Side-chain preferences of a nanobody designed against a YpoC-like protein

The target is a YpoC-like domain-containing protein from Litchfieldia salsa, and the sequence used here may be one domain of it. The binder is a nanobody (VHH) directed at a mostly helical patch of its surface.

Target sequence: MLEQETKFKIPSDFFHPLFFSCDANHLLKIEPDIKETLKSSPFIFDIAFISSHTDVLKPWEEQSTFFPLLMELWNDEKKELNALFKIRDRKKVKARMIKALGYYVQFLNWSNGQAVRELKNWQTSISNLNNKPINAVERLEFIIVKPDQYHSFIQLSQLFEESVKQYYKKLALRKK

Starting nanobody: EVQLVESGGGLVQAGGSLRLSCVASGIDLSKSWLAWYRQPPGNERDWVATIGSKLTIYADSVKGRFTVSRDNAKNTLYLQMNSLEPEDTATYYCWDPRADIWGQGTLVTVSS

Backbone model:
Amino acid sequence: MLEQETKFKIPSDFFHPLFFSCDANHLLKIEPDIKETLKSSPFIFDIAFISSHTDVLKPWEEQSTFFPLLMELWNDEKKELNALFKIRDRKKVKARMIKALGYYVQFLNWSNGQAVRELKNWQTSISNLNNKPINAVERLEFIIVKPDQYHSFIQLSQLFEESVKQYYKKLALRKK
Amino acid sequence: EVQLVESGGGLVQAGGSLRLSCVASGIDLSKSWLAWYRQPPGNERDWVATIGSKLTIYADSVKGRFTVSRDNAKNTLYLQMNSLEPEDTATYYCWDPRADIWGQGTLVTVSS
């Protein structure tokens, strides 16, 4: 049967011009299917954790379940984005880039064993991560400022690839 | 219960090729994410490649030389290794991250 869970309000620390407007009503809901939840409700597991819900899955503790799903979602977005750039549909590109960027921010934090704790001061939060691509903050800032540019898509693709490779390399060392 | 058994290792000269096998039981390989890792003598275990249902990811050191494939009818994962170099000498493992199950490994020795 469907999992019943309380809808979540967006905490003020998660407000960000690309992800969650401070003046709009946002309600997040955990769907029965984990992949659909990740797709439809960005940052929901992080928000649930920050909001003191202790009975919700913690992706940073279930990486082997969640990371394949995130990589599949990213691969789907990459295919869509390649097609949209060919026809130069900048509005649809921007929407898909915001979604893909959300997947990456979640992957990056979760691969460091932690929730995304905020998006408001994301520069400091990401700067403090131990495992991240070189110059990650500057590279992400470029994407956030110009999410509809082809350079931003290429940069996001590189960041994702670098972080996935770092994850699997580090995983070998931790699993001894 | 998941079990993984590697085979196909041996001695090969530099520039040669070798195909490793990983026979899986207790999982449906066509819907699983599996990885190849290797451990050079006296060194830490190193990631080689990861394969899912629709996506394969390679470490930079093997990209273009190694190919991962699977035979779903035999529930077997393969690692085709071409243009082998002495630095590829290692014990090779397949691994199921979700079950946290490693095989016993198969030794590949590349002579110069």
């Amino acid at each position: 049967m469907l999992e019943q869970e309380t809808k979540f309000k967006i905490p003020s620390d998660f407000f960000h011009p690309l992800f969650f407007s401070c003046d709009a009503n946002h309600l997040l809901k955990i769907e029965p299917d984990i992949k659909e939840t990740l797709k439809s409700s960005p940052f929901i597991f992080d928000i649930a954790f920050i909001s003191s819900h202790t009975d919700v899955l913690k992706p940073w503790e279930e990486q082997s379940t969640f990371f394949p799903l995130l990589m599949e979602l990213w691969n789907d977005e990459k295919k869509e984005l390649n097609a949209l750039f060919k026809i130069r549909d900048r509005k649809k590109v921007k929407a898909r880039m915001i979604k893909a960027l959300g997947y990456y921010v979640q992957f990056l934090n979760w691969s460091n064993g932690q929730a995304v704790r905020e998006l408001k001061n994301w520069q400091t939060s990401i700067s403090n991560l131990n495992n991240k691509p070189i110059n990650a903050v500057e590279r992400l800032e470029f994407i956030i400022v110009k999410p509809d540019q082809y350079h931003s898509f290429i940069q996001l693709s590189q960041l994702f690839e670098e972080s996935v490779k770092q994850y699997y390399k580090k995983l070998a060392l931790r699993k001894k | 219960e998941v079990q993984l058994v590697e085979s196909g290792g041996g001695l090969v000269q530099a520039g040669g090729s070798l195909r490793l096998s990983c026979v899986a039981s207790g999982i449906d390989l066509s819907k699983s994410w599996l990885a190849w890792y290797r451990q050079p003598p006296g060194n830490e275990r190193d990631w080689v490649a990861t394969i899912g249902s629709k996506l394969t990811i390679y470490a930079d050191s093997v990209k273009g030389r190694f190919t991962v494939s699977r035979d779903n009818a035999k529930n077997t994962l393969y690692l085709q290794m071409n243009s082998l170099e002495p630095e590829d000498t290692a014990t090779y493992y397949c691994w199921d991250p979700r079950a946290d199950i490693w095989g016993q490994g198969t030794l590949v020795t590349v002579s110069s």

Residues are numbered sequentially along each chain, not by an antibody convention. Nothing here comes from a binding experiment: every structure and every effect is a computed prediction.

The site draws on two stretches of the target. One supplies the helical residues S64, P68, M71, E72 and N75. The other supplies the helical residues V164, K165, Y168, K169, L171, A172 and L173, followed by R174 and K176 in a loop. The patch therefore mixes nonpolar surface with polar and charged groups.

In the starting model, the nanobody's W33, in CDR1, lies against target P68, M71 and E72 and forms a hydrogen bond to E72. In CDR2, T50 rests on target Y168, L55 on M71 and N75, and I57 on V164. In CDR3, W95 meets target L171 and R98 meets S64. The nanobody framework also takes part. Its Y37 hydrogen-bonds to the backbone of target Y168 and contacts A172, W47 covers K165, Y168 and K169, and E44 sits against L173. Framework D60 and K63 form salt bridges with target K165 and E161, respectively.

All mutations are in the nanobody. Each mutant is made from, and compared with, the best design so far, called the reference, which is initially the starting nanobody.

1. The mutant carrying T50→D and Y58→W, both in CDR2, is a far poorer predicted binder, and neither mutation is kept. In the reference, T50 lies against target Y168, while Y58 only grazes target K165. The mutant cannot be placed on the target with confidence, so its contacts are unknown. A carboxylate beside an aromatic ring may lose water without gaining a compensating partner, and tryptophan needs more room than tyrosine. Either change could be responsible.

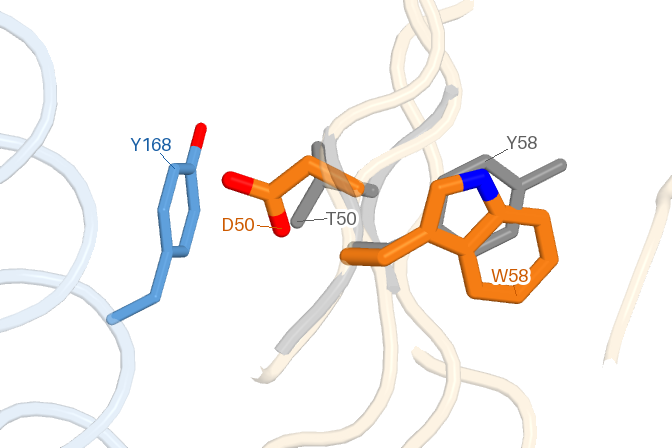
T50→D and Y58→W near target Y168, with the mutant laid onto the reference pose, old side chains in gray, new ones in orange and the target residue in blue. These views use one predicted model apiece and draw its polar contacts as dashes; a bond that most other predictions lack is treated as absent in the text.

2. With L55→E in CDR2, predicted affinity falls sharply, and the reference stands. The leucine sits against target M71 and N75, whereas the glutamate mutant has no reliable bound arrangement. Leucine is a natural partner for the nonpolar side chain of methionine. Glutamate probably gives up that fit and brings a charge that neither of these target residues can neutralize.

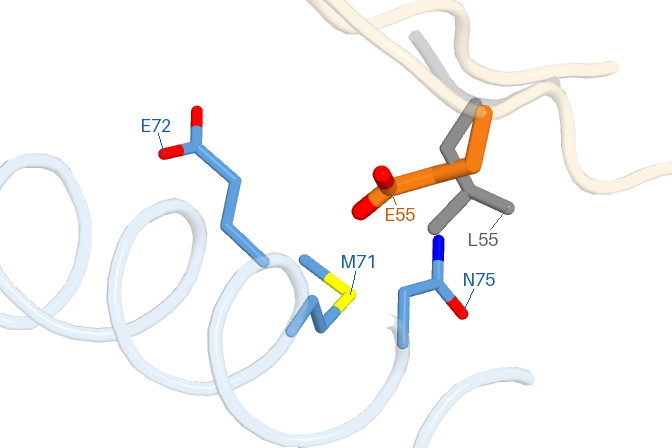
L55→E with target M71, E72 and N75.

3. Combining T50→L in CDR2 with R98→S in CDR3 gives a mutant that greatly underperforms in silico and is set aside. Beforehand, T50 contacts target Y168 and R98 contacts target S64; afterwards, no trustworthy model of the complex emerges. Leucine is chemically suited to an aromatic neighbor but may be too large for the space that threonine occupies. Serine, meanwhile, removes most of arginine's reach. The pair does not reveal how the loss is divided.

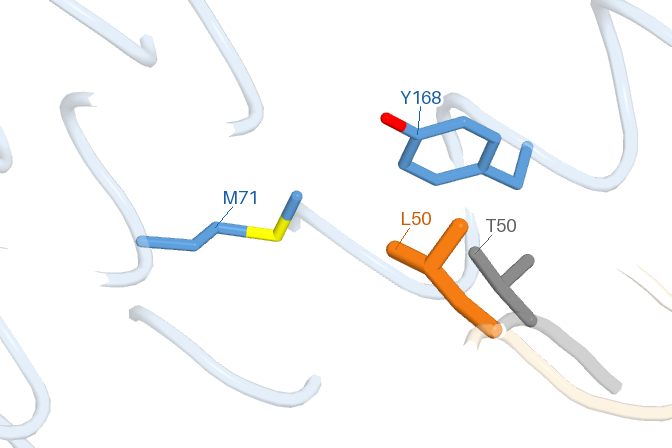
T50→L with target M71 and Y168.

4. P97→V, in CDR3, is predicted to be harmless but brings no clear gain, so the reference keeps its proline. Both side chains merely brush target S64. Proline and valine are nonpolar and similar in size, which may explain why this lightly engaged position accepts either. The backbone restraint of the proline ring appears dispensable.

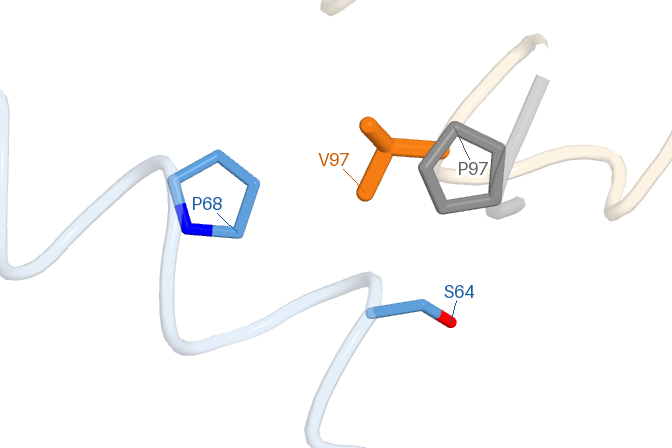
P97→V with target S64 and P68.

5. Predicted affinity is much lower after S53→R in CDR2, and the mutation is dropped. The serine makes only glancing contact with target E72. An arginine near a glutamate looks attractive on paper, yet the mutant settles into no convincing pose. One possibility is that the long side chain crowds the loop or disturbs the region where nanobody W33 already bonds to target E72.

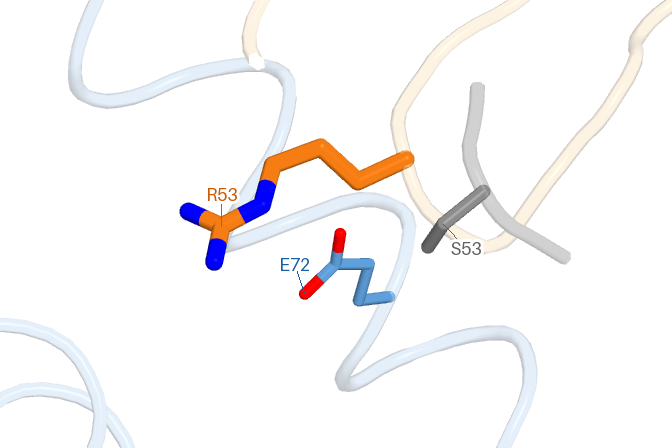
S53→R beside target E72.

6. D100→Y, in CDR3, is predicted to be very harmful and is not retained. The aspartate has no persistent contact with the target, and the position of the mutant on the target is uncertain, so contacts do not explain the loss. An indirect effect on the shape of CDR3 is conceivable, since a loop residue can position its neighbors without reaching the target itself.

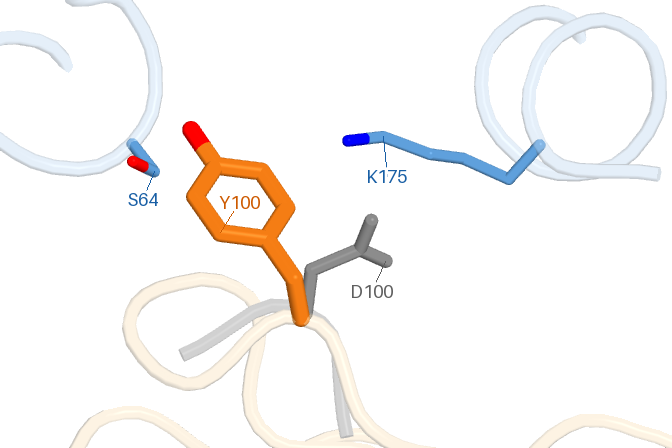
D100→Y with target S64 and K175, the mutant superimposed on the reference pose.

7. L55→Q makes the nanobody a much poorer predicted binder, and leucine stays. In place of a complex with L55 against target M71 and N75, there is no dependable docking arrangement. Glutamine is about the size of glutamate but neutral, so negative charge alone cannot account for both results at this position. The loss of leucine's branched, nonpolar surface is the likelier common cause.

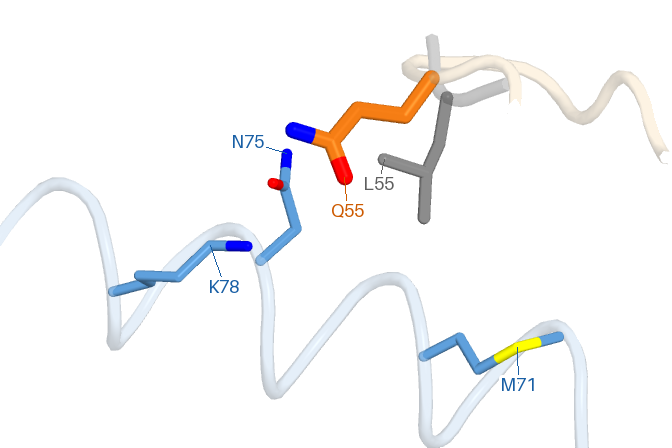
L55→Q with target M71, N75 and K78, the mutant superimposed on the reference pose.

8. With R98→Q in CDR3, predicted affinity rises, and this mutant becomes the reference. Arginine rests against target S64, whereas glutamine only skims S64 and T65. The gain thus comes with lighter contact, and the contacts give no direct reason for it. A shorter, uncharged side chain may be easier to accommodate here, because the arginine has no salt bridge to the target to offset the cost of confining it.

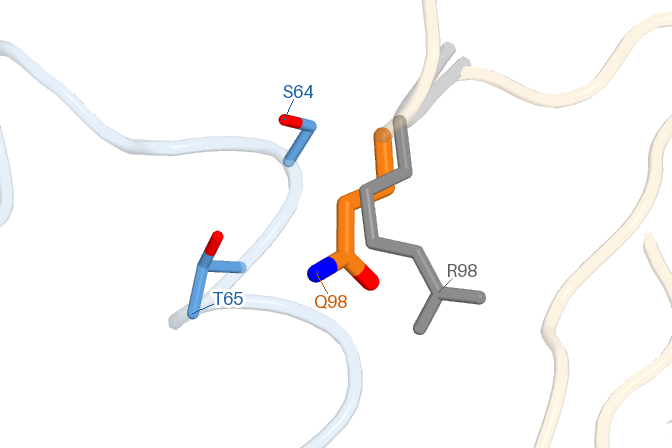
R98→Q with target S64 and T65.

9. Adding L55→Y in CDR2 and P97→K in CDR3 lowers predicted affinity drastically, and both are discarded. In the current reference, L55 lies against target N75 and P97 just reaches target S64. The mutant's binding geometry is unresolved. Tyrosine is bulkier and less pliable than leucine, and lysine returns a positive charge to CDR3. The earlier sensitivity of position 55 makes tyrosine a suspect, but the lysine cannot be cleared.

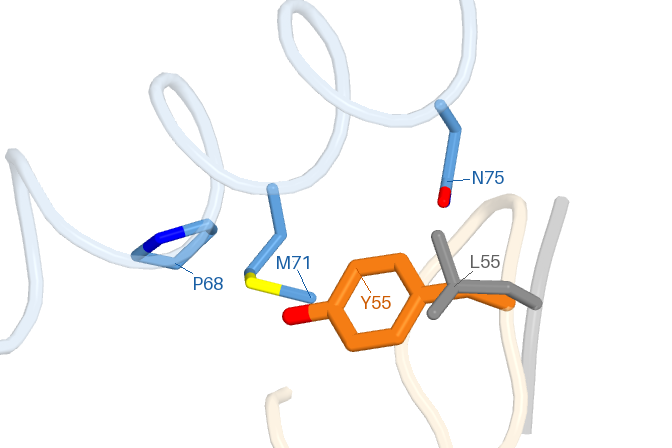
L55→Y with target P68, M71 and N75.

10. The mutant with S53→G in CDR2 and P97→V in CDR3 outperforms the reference in silico, and both mutations are carried forward alongside Q98. Glycine, like serine, lightly touches target E72. Valine keeps the faint contact with target S64 and adds another with Y168. Elsewhere, nanobody E44 now settles against target L173, and nanobody Q98 against target P68, which suggests a small adjustment of the whole interface. P97→V alone is neutral in mutant 4, so glycine's small size or flexibility may contribute. That earlier background still has R98, however, and the credit here belongs to the pair.

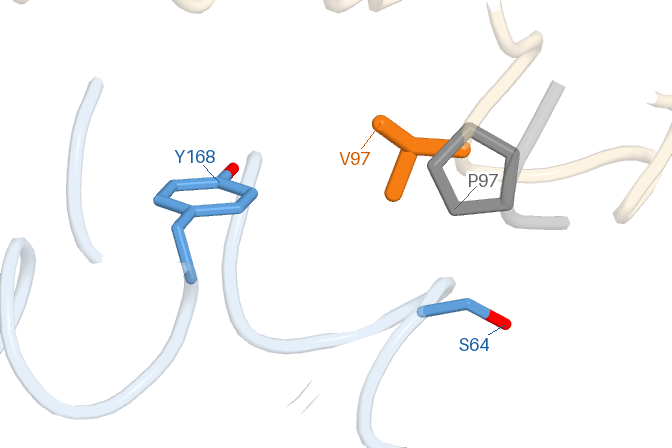
P97→V with target S64 and Y168.

11. I57→Y, in CDR2, is predicted to be helpful and enters the reference. In the preceding design, the isoleucine only grazes target M71 and V164; tyrosine lies firmly against both. Its broad ring plausibly fills the space between these nonpolar residues, which come from the two different stretches of the site. The packing of nanobody E44 on target L173 and of Q98 on P68 is lost, so those contacts do not seem essential.

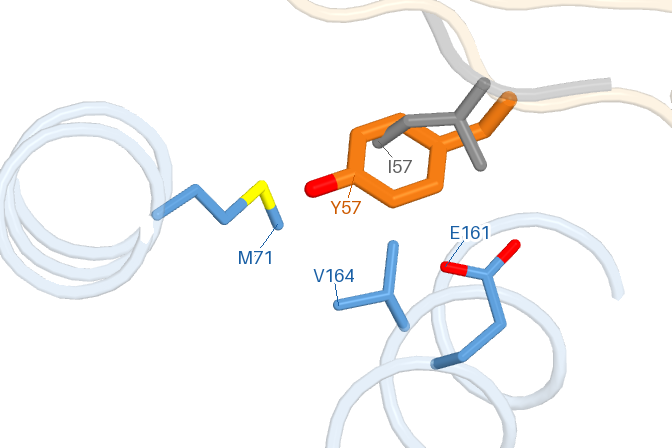
I57→Y with target M71, E161 and V164.

12. When L55→E is made in the reference containing Y57, predicted affinity is far lower, and the mutation is rejected. Leucine again contacts target M71 and N75, and the glutamate mutant again lacks a credible pose. The accumulated improvements do not compensate, even though nanobody Y57 now also covers target M71. The two binder residues appear to have separate jobs.

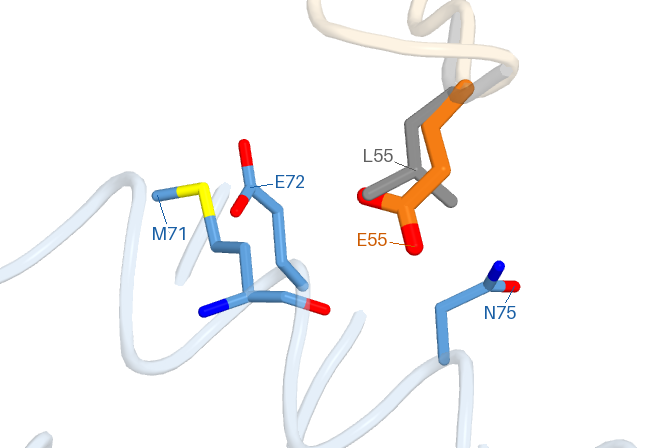
L55→E with target M71, E72 and N75, the mutant laid onto the reference pose.

13. G53→R yields a poorer predicted binder, so glycine remains in CDR2. In this reference the glycine has no lasting target contact. The arginine mutant can be placed on the target, but the new side chain only brushes target E72. It seems to gain too little to pay for its bulk or for the loss of glycine's backbone freedom. The direction agrees with mutant 5, although the drop is less severe.

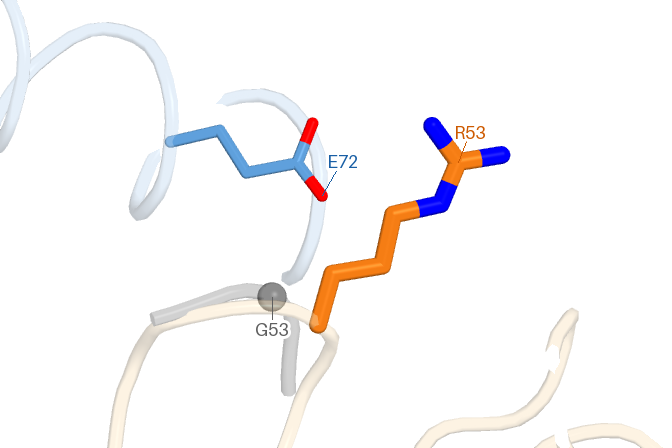
G53→R beside target E72.

14. Together, L55→E in CDR2 and Q98→K in CDR3 underperform by a wide margin in silico, leaving the reference unchanged. Before mutation, L55 rests on target M71 and N75, and Q98 has light contact with target S64 and P68. No bound arrangement of the mutant is reliable. L55→E alone causes a large loss in this same background, so it is sufficient to explain the result, and little can be learned about lysine at position 98.

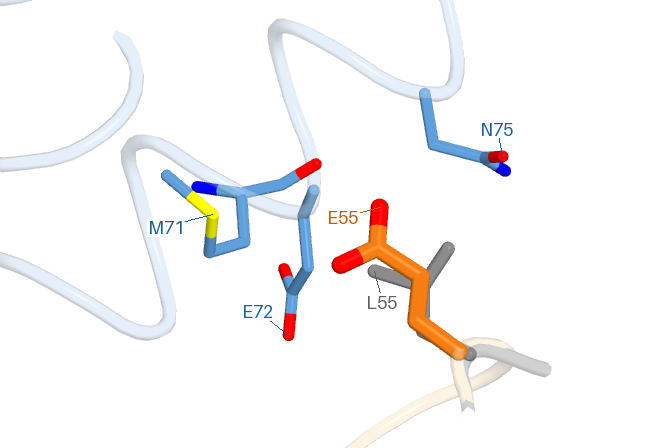
L55→E with target M71, E72 and N75.

15. With L34→M in CDR1 and G53→R in CDR2, predicted affinity falls steeply, and neither is adopted. Position 34 makes no steady contact with the target as leucine or as methionine. At position 53, a glycine with no regular target partner gives way to an arginine that forms a salt bridge with target E72. A favorable-looking charge pair therefore does not guarantee a better predicted binder. The loss is larger than with G53→R alone, a difference the contacts do not explain.

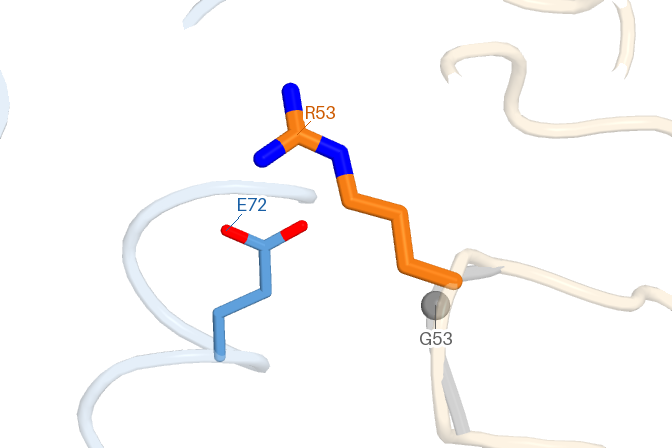
G53→R with target E72.

16. L34→M by itself leaves predicted affinity about the same, and the reference keeps leucine. Neither side chain engages the target consistently, and the exchange preserves nonpolar character and approximate size. This points to the arginine, or its combination with methionine, as the source of the loss in mutant 15.

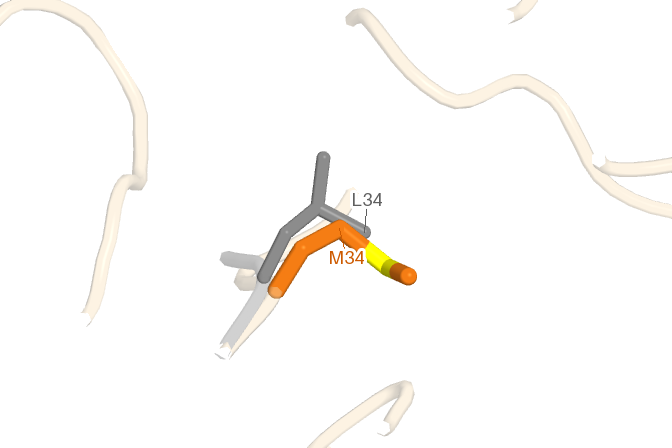
L34→M, with no target residue close enough to be drawn.

The best design overall is mutant 11, which carries S53→G, I57→Y, P97→V and R98→Q. It is a far better predicted binder than the starting nanobody, although confidence in its modelled interface is only moderate.

Final nanobody: EVQLVESGGGLVQAGGSLRLSCVASGIDLSKSWLAWYRQPPGNERDWVATIGGKLTYYADSVKGRFTVSRDNAKNTLYLQMNSLEPEDTATYYCWDVQADIWGQGTLVTVSS

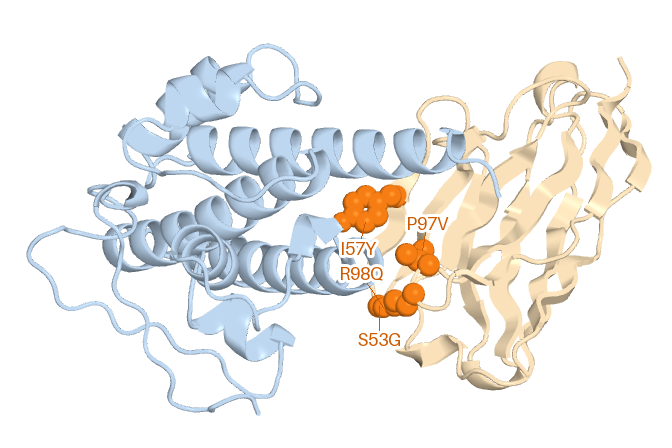
The whole final complex, with the target in pale blue, the nanobody in pale orange and the side chains that differ from the start as orange spheres.

The predictions favor a binder that covers this site with aromatic and other nonpolar side chains. In the final model, nanobody W33 lies on target P68, M71 and E72 and hydrogen-bonds to E72. Nanobody Y37, W47 and T50 gather around target Y168, while W95 meets target L171, W102 meets K176, and D60 pairs with K165. None of these binder positions is mutated on its own, so their importance is inferred from the structure. The charge match is imperfect, with nanobody R45 near target K176 and nanobody K63 near target K165.

The clearest predicted preferences lie in CDR2. Position 55 favors leucine against target M71 and N75, position 57 favors tyrosine over isoleucine across target M71 and V164, and position 53 favors a small residue. In CDR3, neutral glutamine is preferred to arginine at 98, and 97 accepts proline or valine, with a gain seen when valine arrives together with G53.

The predictions argue against glutamate or glutamine at 55, against arginine at 53 even when it can pair with target E72, and against replacing D100 with tyrosine. They also suggest caution at T50, although its unfavorable replacements are seen only alongside other mutations.